Q: The target is the globin of Thioalkalivibrio versutus: MTPPNVESSYRRCCADASFLARFRLALRAADGQVSGIFDPLSARQQEVMLDASIRAALDFSSGDPQGASRVSEMIHVHGRQGRVPVPPALYPVWLESLIQAVRETDPHWSDALERRWRAQLMPAVDMFVELYLSA

The starting nanobody is: QVQLVESGGGLVQPGGSLRLSCVDSRSISDYKSSNWYRQAPGKERELVAALTDDGSALYADSVKGRFTISRDNAKNTVYLQMRDLKPEDTAVYYCNLRLRGSDEDSPWGQGTQVTVSS

Computed backbone of the complex, before any changes:
């Protein structure tokens, strides 16, 4: 058996109906600024948006040609001058909240898998922070 | 033969309080998280509260500030303290324990009915 990978972990988590709810609730609990961004949206809308953010970050980090396009779209919406700006301080919170949800929902969770999630997503987090400031 | 036993439900008036308990007869203490779900008639089961082994707690928006989840490791018991109860809190409440290092979650118990009615 090959070592666990983040794509397989993401698919397992998505099979758990509570995964995105746990991610959303963890994120809202961790930082009050999230409430201001999310309160106009239904819980379902929040979860759809968060799932899209996971997909975008994974595609960017894997070198997927569509990853650059998805990052550009996220910066357009969420950058300093976007329609729904997301302060740079929230991206590390986003990561920690996502990791917590993975820990709670992936039946194959391990410390090694958690380290792989962090390693794979940190470049996307760093890029979102950098591009927010330059937009 | 291993069972989660939920208890503490009942009929209360709006504004009332209840404390739910969940006991795992196996005395297993190695959980990733301890969770309470509820299911109202005609609705899907929903996550109400979760407590991780590091002490972090999560709450559904509809219960935040009114419900508190806690765990007593010596008694192998998870609690849900419910205050300021509202008619929309009426549901069967279930606990669920997620195990560290295992592919298997705890099975669902029978649940405990909470009814909030004047």
């Amino acid at each position: 058996m090959t070592p666990p990978n983040v794509e397989s972990s993401y698919r397992r988590c998505c099979a758990d109906a509570s995964f995105l709810a746990r991610f959303r609730l963890a994120l809202r609990a961790a930082d009050g600024q999230v409430s201001g961004i999310f309160d106009p949206l239904s819980a379902r809308q929040q979860e759809v948006m968060l799932d899209a953010s996971i997909r975008a970050a994974l595609d960017f980090s894997s070198g997927d040609p569509q990853g650059a396009s998805r990052v550009s779209e996220m910066i357009h919406v969420h950058g300093r001058q976007g329609r729904v700006p997301v302060p740079p301080a929230l991206y590390p919170v986003w990561l920690e909240s996502l990791i917590q949800a993975v820990r709670e929902t992936d039946p194959h969770w391990s410390d090694a898998l958690e380290r792989r999630w962090r390693a794979q997503l940190m470049p996307a987090v760093d890029m979102f922070v950098e591009l927010y400031l330059s937009a | 033969q291993v069972q989660l036993v939920e208890s503490g439900g009942g009929l209360v008036q709006p504004g009332g309080s209840l404390r739910l308990s969940c006991v795992d007869s196996r005395s297993i203490s190695d959980y990733k998280s301890s969770n309470w779900y509820r299911q109202a008639p005609g609705k899907e089961r929903e996550l109400v509260a979760a407590l991780t082994d590091d002490g972090s707690a999560l709450y559904a928006d509809s219960v935040k500030g009114r419900f508190t989840i806690s765990r007593d490791n010596a008694k192998n018991t998870v609690y849900l303290q419910m205050r300021d109860l509202k008619p929309e809190d009426t549901a069967v409440y279930y606990c669920n324990l997620r195990l560290r290092g295992s592919d298997e979650d705890s099975p669902w118990g029978q649940g405990t009915q909470v009814t909030v009615s004047s």

All structures and binding effects here are predictions, not measurements, and may be mistaken.

Numbering each chain sequentially, is the binder mutant Ala50Gln+Thr52Pro+Arg98Ser predicted to bind less well than the start?

A: These CDR2 and CDR3 residues have no assignable contacts, since the starting nanobody cannot be placed reliably on the target. Yes, it is predicted to bind less well. The mutant has no reliable placement either.

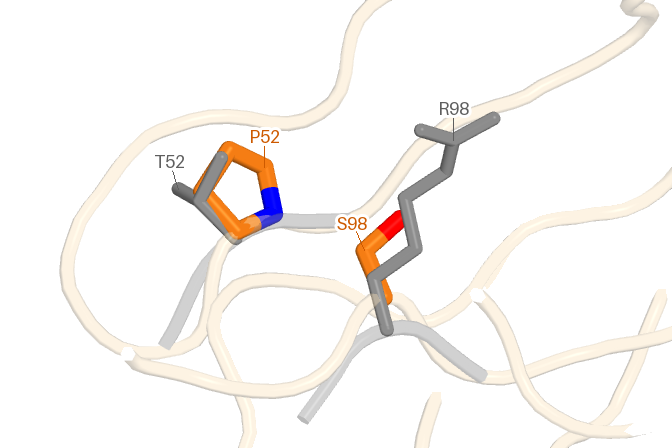
Arg98Ser and Thr52Pro are overlaid in the mutant's pose, old side chains gray and new orange, with no target residue (otherwise blue) near enough to draw. These views use one predicted model apiece and draw its polar contacts as dashes; a bond that most other predictions lack is treated as absent in the text.

Q: Is Ala50Leu predicted to be deleterious to binding?

A: Ala50's partners are unknown. Yes, it is predicted to be deleterious, with no trustworthy structure to say why.

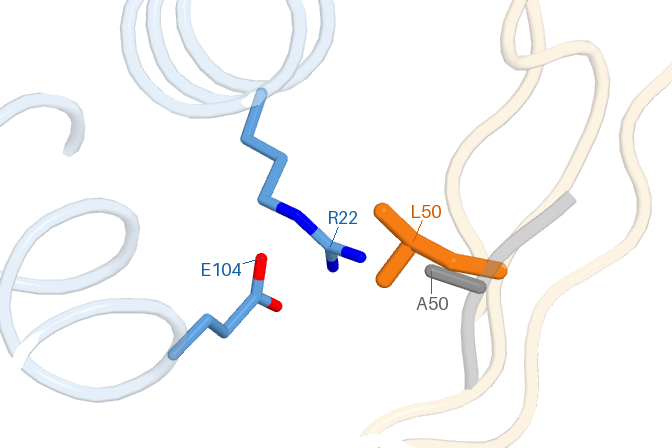
Ala50Leu is shown with target Arg22 and Glu104.

Q: Summarise the computed binding consequence of Tyr59Lys in CDR2.

A: Tyr59 has no defined contacts. Reduced binding is predicted, and the binding site stays uncertain.

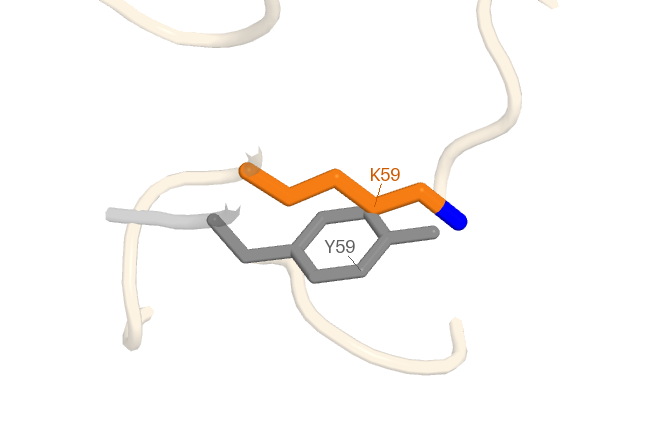
Tyr59Lys is shown with no target residue nearby.

Q: Would Asp103Tyr, in CDR3, be expected to bind less well than the parent sequence?

A: What binder Asp103 touches is unclear. Yes, weaker binding is expected, again without a dependable pose.

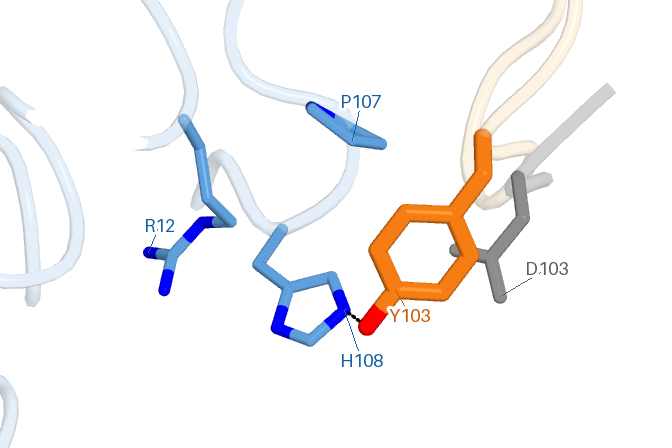
Asp103Tyr is overlaid near target Arg12, Pro107 and His108.

Q: Is Leu58Tyr+Arg98Tyr+Asp103Tyr predicted to be deleterious?

A: CDR2's Leu58, like the other two, has no established partner. Yes, the combination is computed to be deleterious. Tyrosines are common in antibody interfaces, but these do not settle the pose.

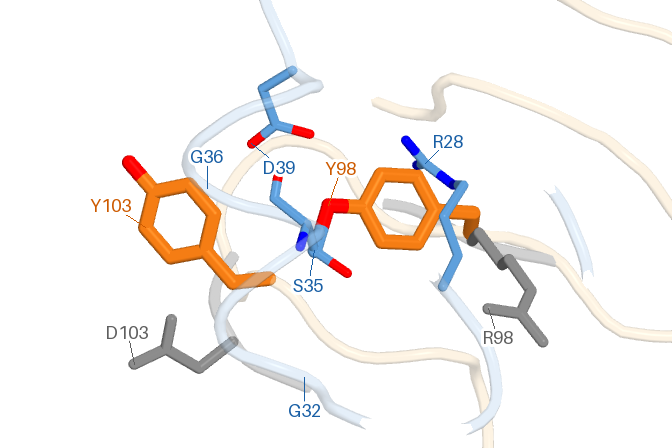
Arg98Tyr and Asp103Tyr are overlaid near target Arg28, Ser35 and Asp39.

Q: What is the consequence of Arg98His alone?

A: Arg98's contacts are undetermined. The prediction is reduced binding, with a placement too doubtful to interpret.

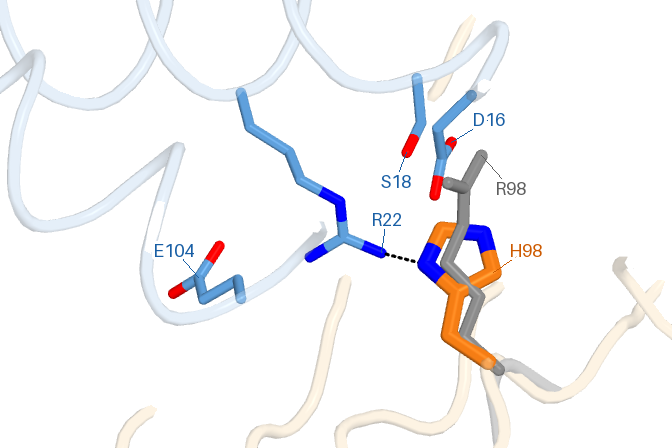
Arg98His is overlaid near target Asp16, Ser18, Arg22 and Glu104.

Q: Is Tyr59Gln modelled to bind less well?

A: The parent sequence is still the start, so Tyr59's surroundings are unresolved. Yes, it is predicted to bind less well. Neither lysine nor glutamine stands in for the ring, and no contacts explain why.

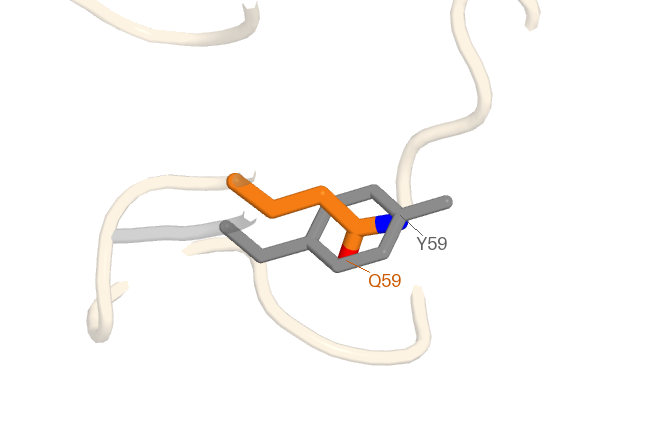
Tyr59Gln is shown without any target residue in range.

Q: Is Thr52Ser, in CDR2, expected to be deleterious?

A: Thr52 has no known partners. No, it is predicted to be highly advantageous, and this becomes the parent sequence. The nanobody now takes a well-defined pose, with Ser52 hydrogen-bonding to target Arg22 and Glu104 and resting against the latter. Serine keeps threonine's hydroxyl without the methyl, which may let it fit beside this charged pair.

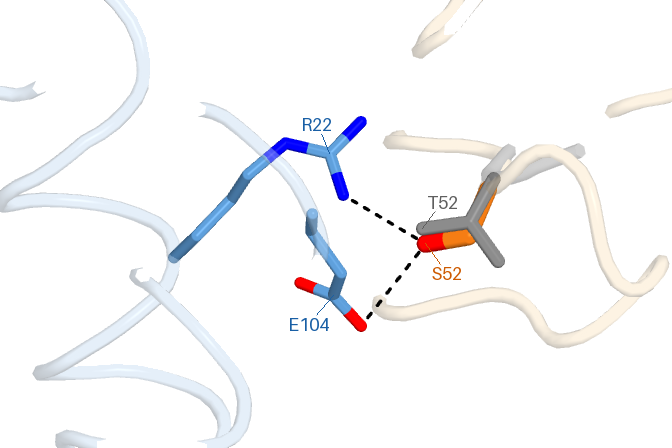
Thr52Ser is overlaid beside target Arg22 and Glu104.

Q: Summarise the consequence of Lys32Leu in CDR1.

A: Lys32 hydrogen-bonds to the backbone of target Arg103 and leans on Glu104. Enhanced binding is predicted, and the substitution is kept. Leu32 lies along target Glu104, Thr105 and Asp106. Binder Ser33 and Arg98 gain hydrogen bonds to the backbones of target Glu104 and Thr105, respectively. Meanwhile, Ser52 loses both its hydrogen bonds, and Arg98 loses one to target Arg12's backbone. Broader packing against this helix end may outweigh those losses.

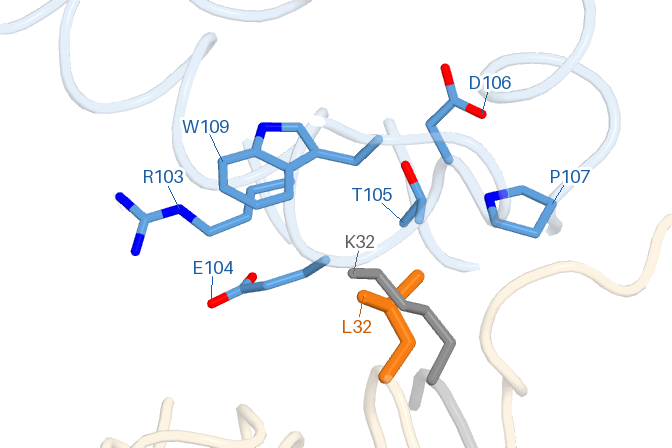
Lys32Leu is shown with target Arg103 through Pro107 and Trp109.

Q: Would Ser56Arg, in CDR2, be predicted to bind less well than this parent sequence?

A: Ser56 only grazes target Glu104. No, it is expected to bind about as well, and is not adopted. Arg56 reaches target Gln100, packing and hydrogen-bonding there, but restraining such a flexible side chain may offset the benefit.

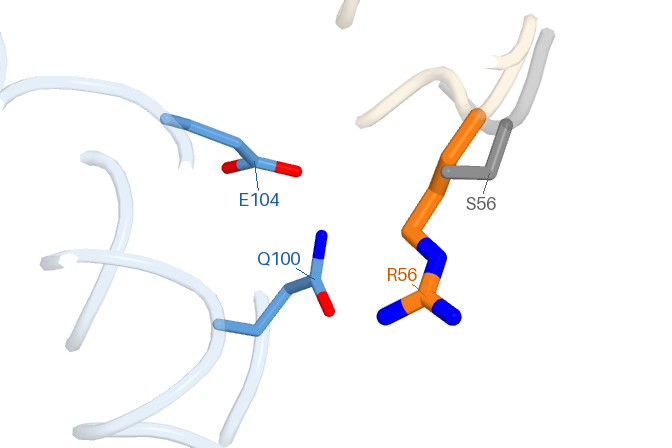
Ser56Arg is shown with target Gln100 and Glu104.

Q: Is Ser33Asn+Ser56Arg+Arg98Asn computed to be deleterious?

A: Ser33 sits against target Glu104 and hydrogen-bonds to its backbone, while Ser56 brushes that residue. Arg98 forms a salt bridge with target Asp16, bonds to Thr105's backbone and rests on Pro107. No, the trio is predicted to be advantageous, and all three are carried forward.

Asn33 keeps the backbone bond, adds a hydrogen bond to target Asp16 and packs against Arg22. Asn98 also hydrogen-bonds to Asp16, Arg56 meets target Gln100, and binder Leu32 now reaches target Pro107. Since Ser56Arg alone looks neutral, the two amides converging on Asp16 are a plausible cause, though neither can be credited separately.

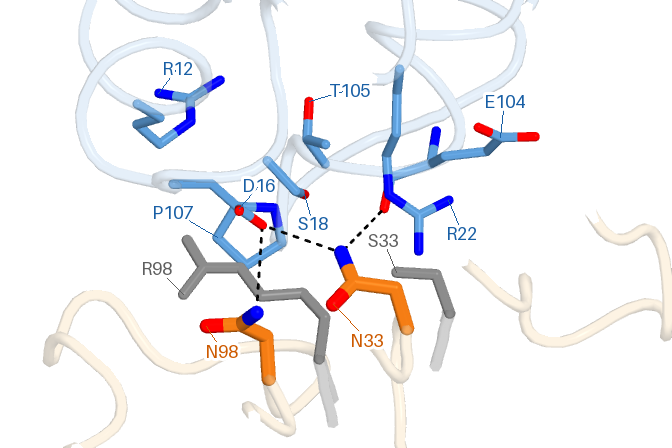
Ser33Asn and Arg98Asn are shown with target residues including Asp16, Arg22, Glu104 and Pro107.

Q: What is predicted for binding with Ser34Leu+Asn35Asp+Asp103Leu?

A: In CDR1, Ser34's backbone and Asn35 hydrogen-bond to target Arg22, while binder Asp103 bonds to target His108. Greatly reduced binding is predicted, so the parent sequence stays. The defined pose disappears. Disturbing those polar contacts could be responsible, but no single substitution can be blamed.

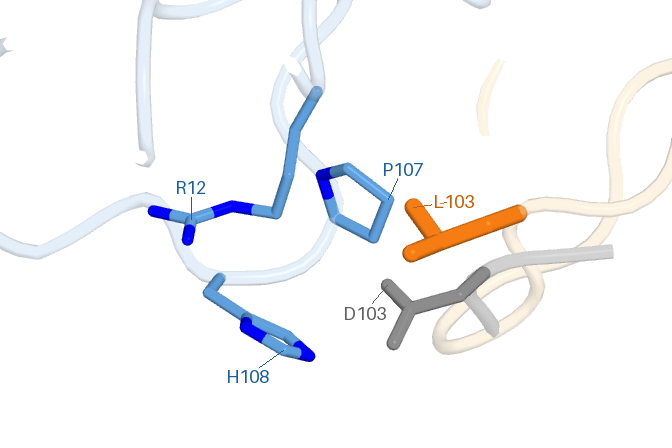
Asp103Leu is shown with target Arg12, Pro107 and His108.

Q: Would Leu51Val+Arg56His+Leu99Tyr be expected to bind less well?

A: Leu51 in CDR2 bonds through its backbone to target Arg22, Arg56 lies against target Gln100, and Leu99 in CDR3 skims target Pro107. Yes, weaker binding is predicted, and the mutant is dropped. Those contacts survive, and His56 even adds a hydrogen bond to target Glu104. Binder Leu32 loses its packing against target Asp106, which may contribute, but the contacts give no clear explanation.

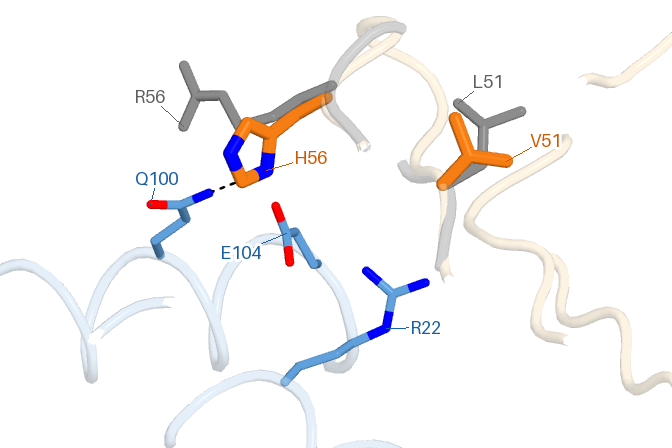
Arg56His and Leu51Val are shown with target Arg22, Gln100 and Glu104.

Q: Is Leu32Ala+Arg56Ile+Tyr59His modelled as deleterious?

A: Leu32 covers target Glu104 through Pro107, Arg56 contacts target Gln100, and Tyr59 just reaches target Leu25. Yes, it is predicted to be severely deleterious, and is discarded. No reliable placement remains. Alanine probably cannot replace leucine's packing, although the other substitutions may also matter.

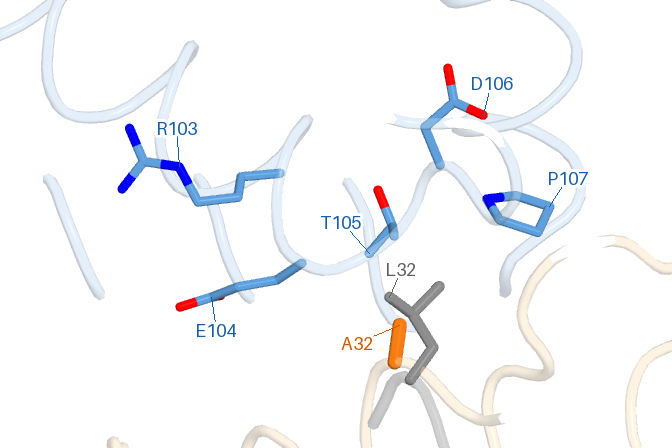
Leu32Ala is overlaid on the parent sequence's pose beside target Arg103 through Pro107.

Q: Summarise the consequence of Ser34Met.

A: Ser34 uses its backbone to hydrogen-bond to target Arg22. Predicted binding is essentially unaltered, and serine stays. Met34 makes only glancing contact with Arg22, suggesting that this particular bond is dispensable.

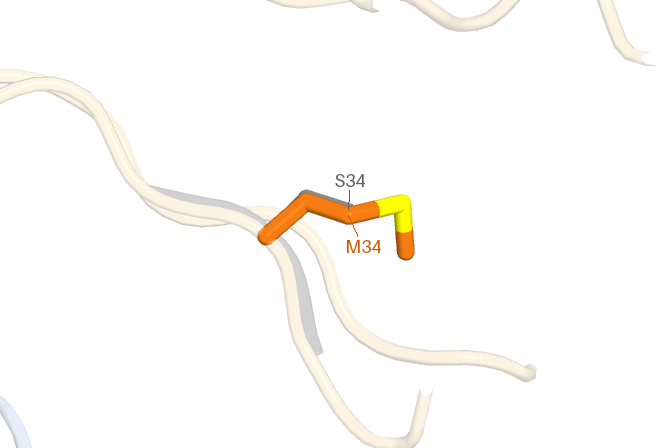
Ser34Met is shown with no target residue close enough to draw.

Q: Is Ser102Asp, in CDR3, predicted to bind less well?

A: Ser102 has only marginal contact with target Pro107. No, it is expected to bind about as well, and is not kept. Asp102 is equally peripheral, so its charge probably has little to act on.

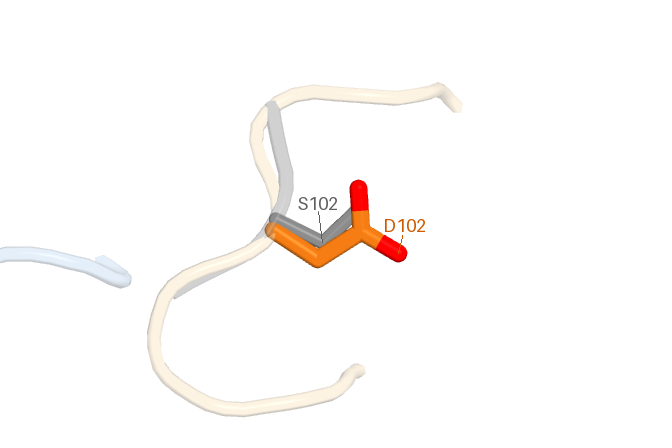
Ser102Asp is shown without target residues.

Q: Is Asp54Thr, in CDR2, expected to be deleterious?

A: Asp54 has no persistent target contact. No, it is predicted to be neutral, leaving the parent sequence unchanged. Thr54 finds no partner either, which likely explains the indifference.

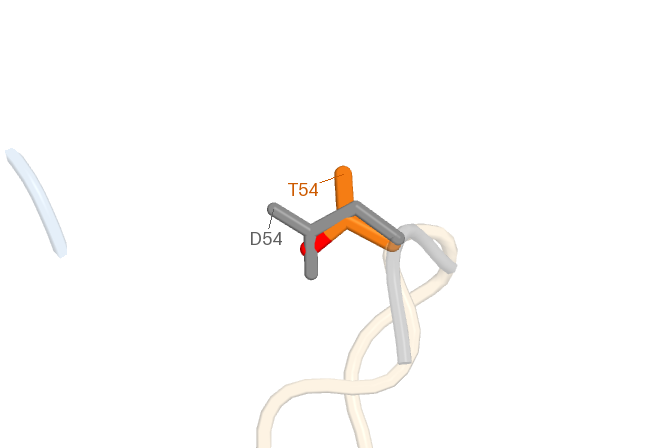
Asp54Thr is shown with no target residue in range.

Q: Which design is best overall?

A: Lys32Leu+Ser33Asn+Thr52Ser+Ser56Arg+Arg98Asn has a confidently modelled interface and is predicted to bind far better than the start. Its sequence is: QVQLVESGGGLVQPGGSLRLSCVDSRSISDYLNSNWYRQAPGKERELVAALSDDGRALYADSVKGRFTISRDNAKNTVYLQMRDLKPEDTAVYYCNLNLRGSDEDSPWGQGTQVTVSS

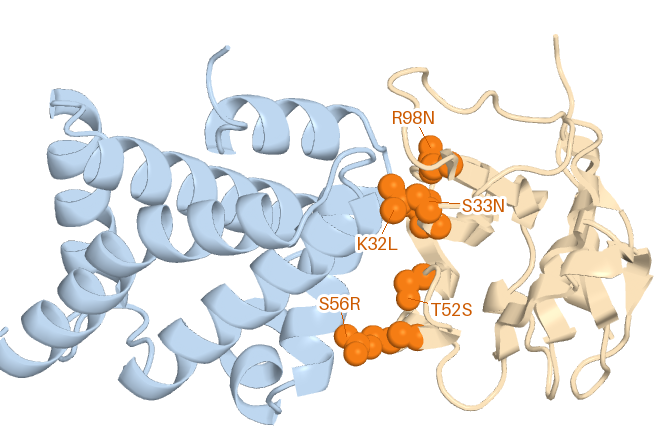
The final complex has the target pale blue, the binder pale orange and the substituted side chains as orange spheres.

Q: What does this target want from a binder?

A: The predictions favor a small serine at binder position 52, against target Glu104, and a leucine at 32 to cover target Glu104 through Pro107. They also favor, as a pair, asparagines at 33 and 98 that hydrogen-bond to target Asp16.

Target Arg22 is a hub, with binder Asn33, Ala50 and Leu58 packed around it and hydrogen bonds to Asn35 and the backbones of Ser34 and Leu51. In the framework, Tyr37 lies on target Ala17 and Ser18, Leu47 meets target Ala21, and Asp61 forms a salt bridge with target Arg28. CDR3's Gly101 and Asp103 hydrogen-bond to target Pro107 and His108.

Binder positions 34, 54, 56 and 102 each tolerate a single substitution without predicted gain, so an extra contact is not automatically useful. In the starting background, the predictions disfavor leucine at 50, lysine or glutamine at 59, histidine at 98 and tyrosine at 103. Once the interface forms, they most strongly disfavor the combination that shrinks Leu32 and the one that replaces polar Ser34, Asn35 and Asp103 together.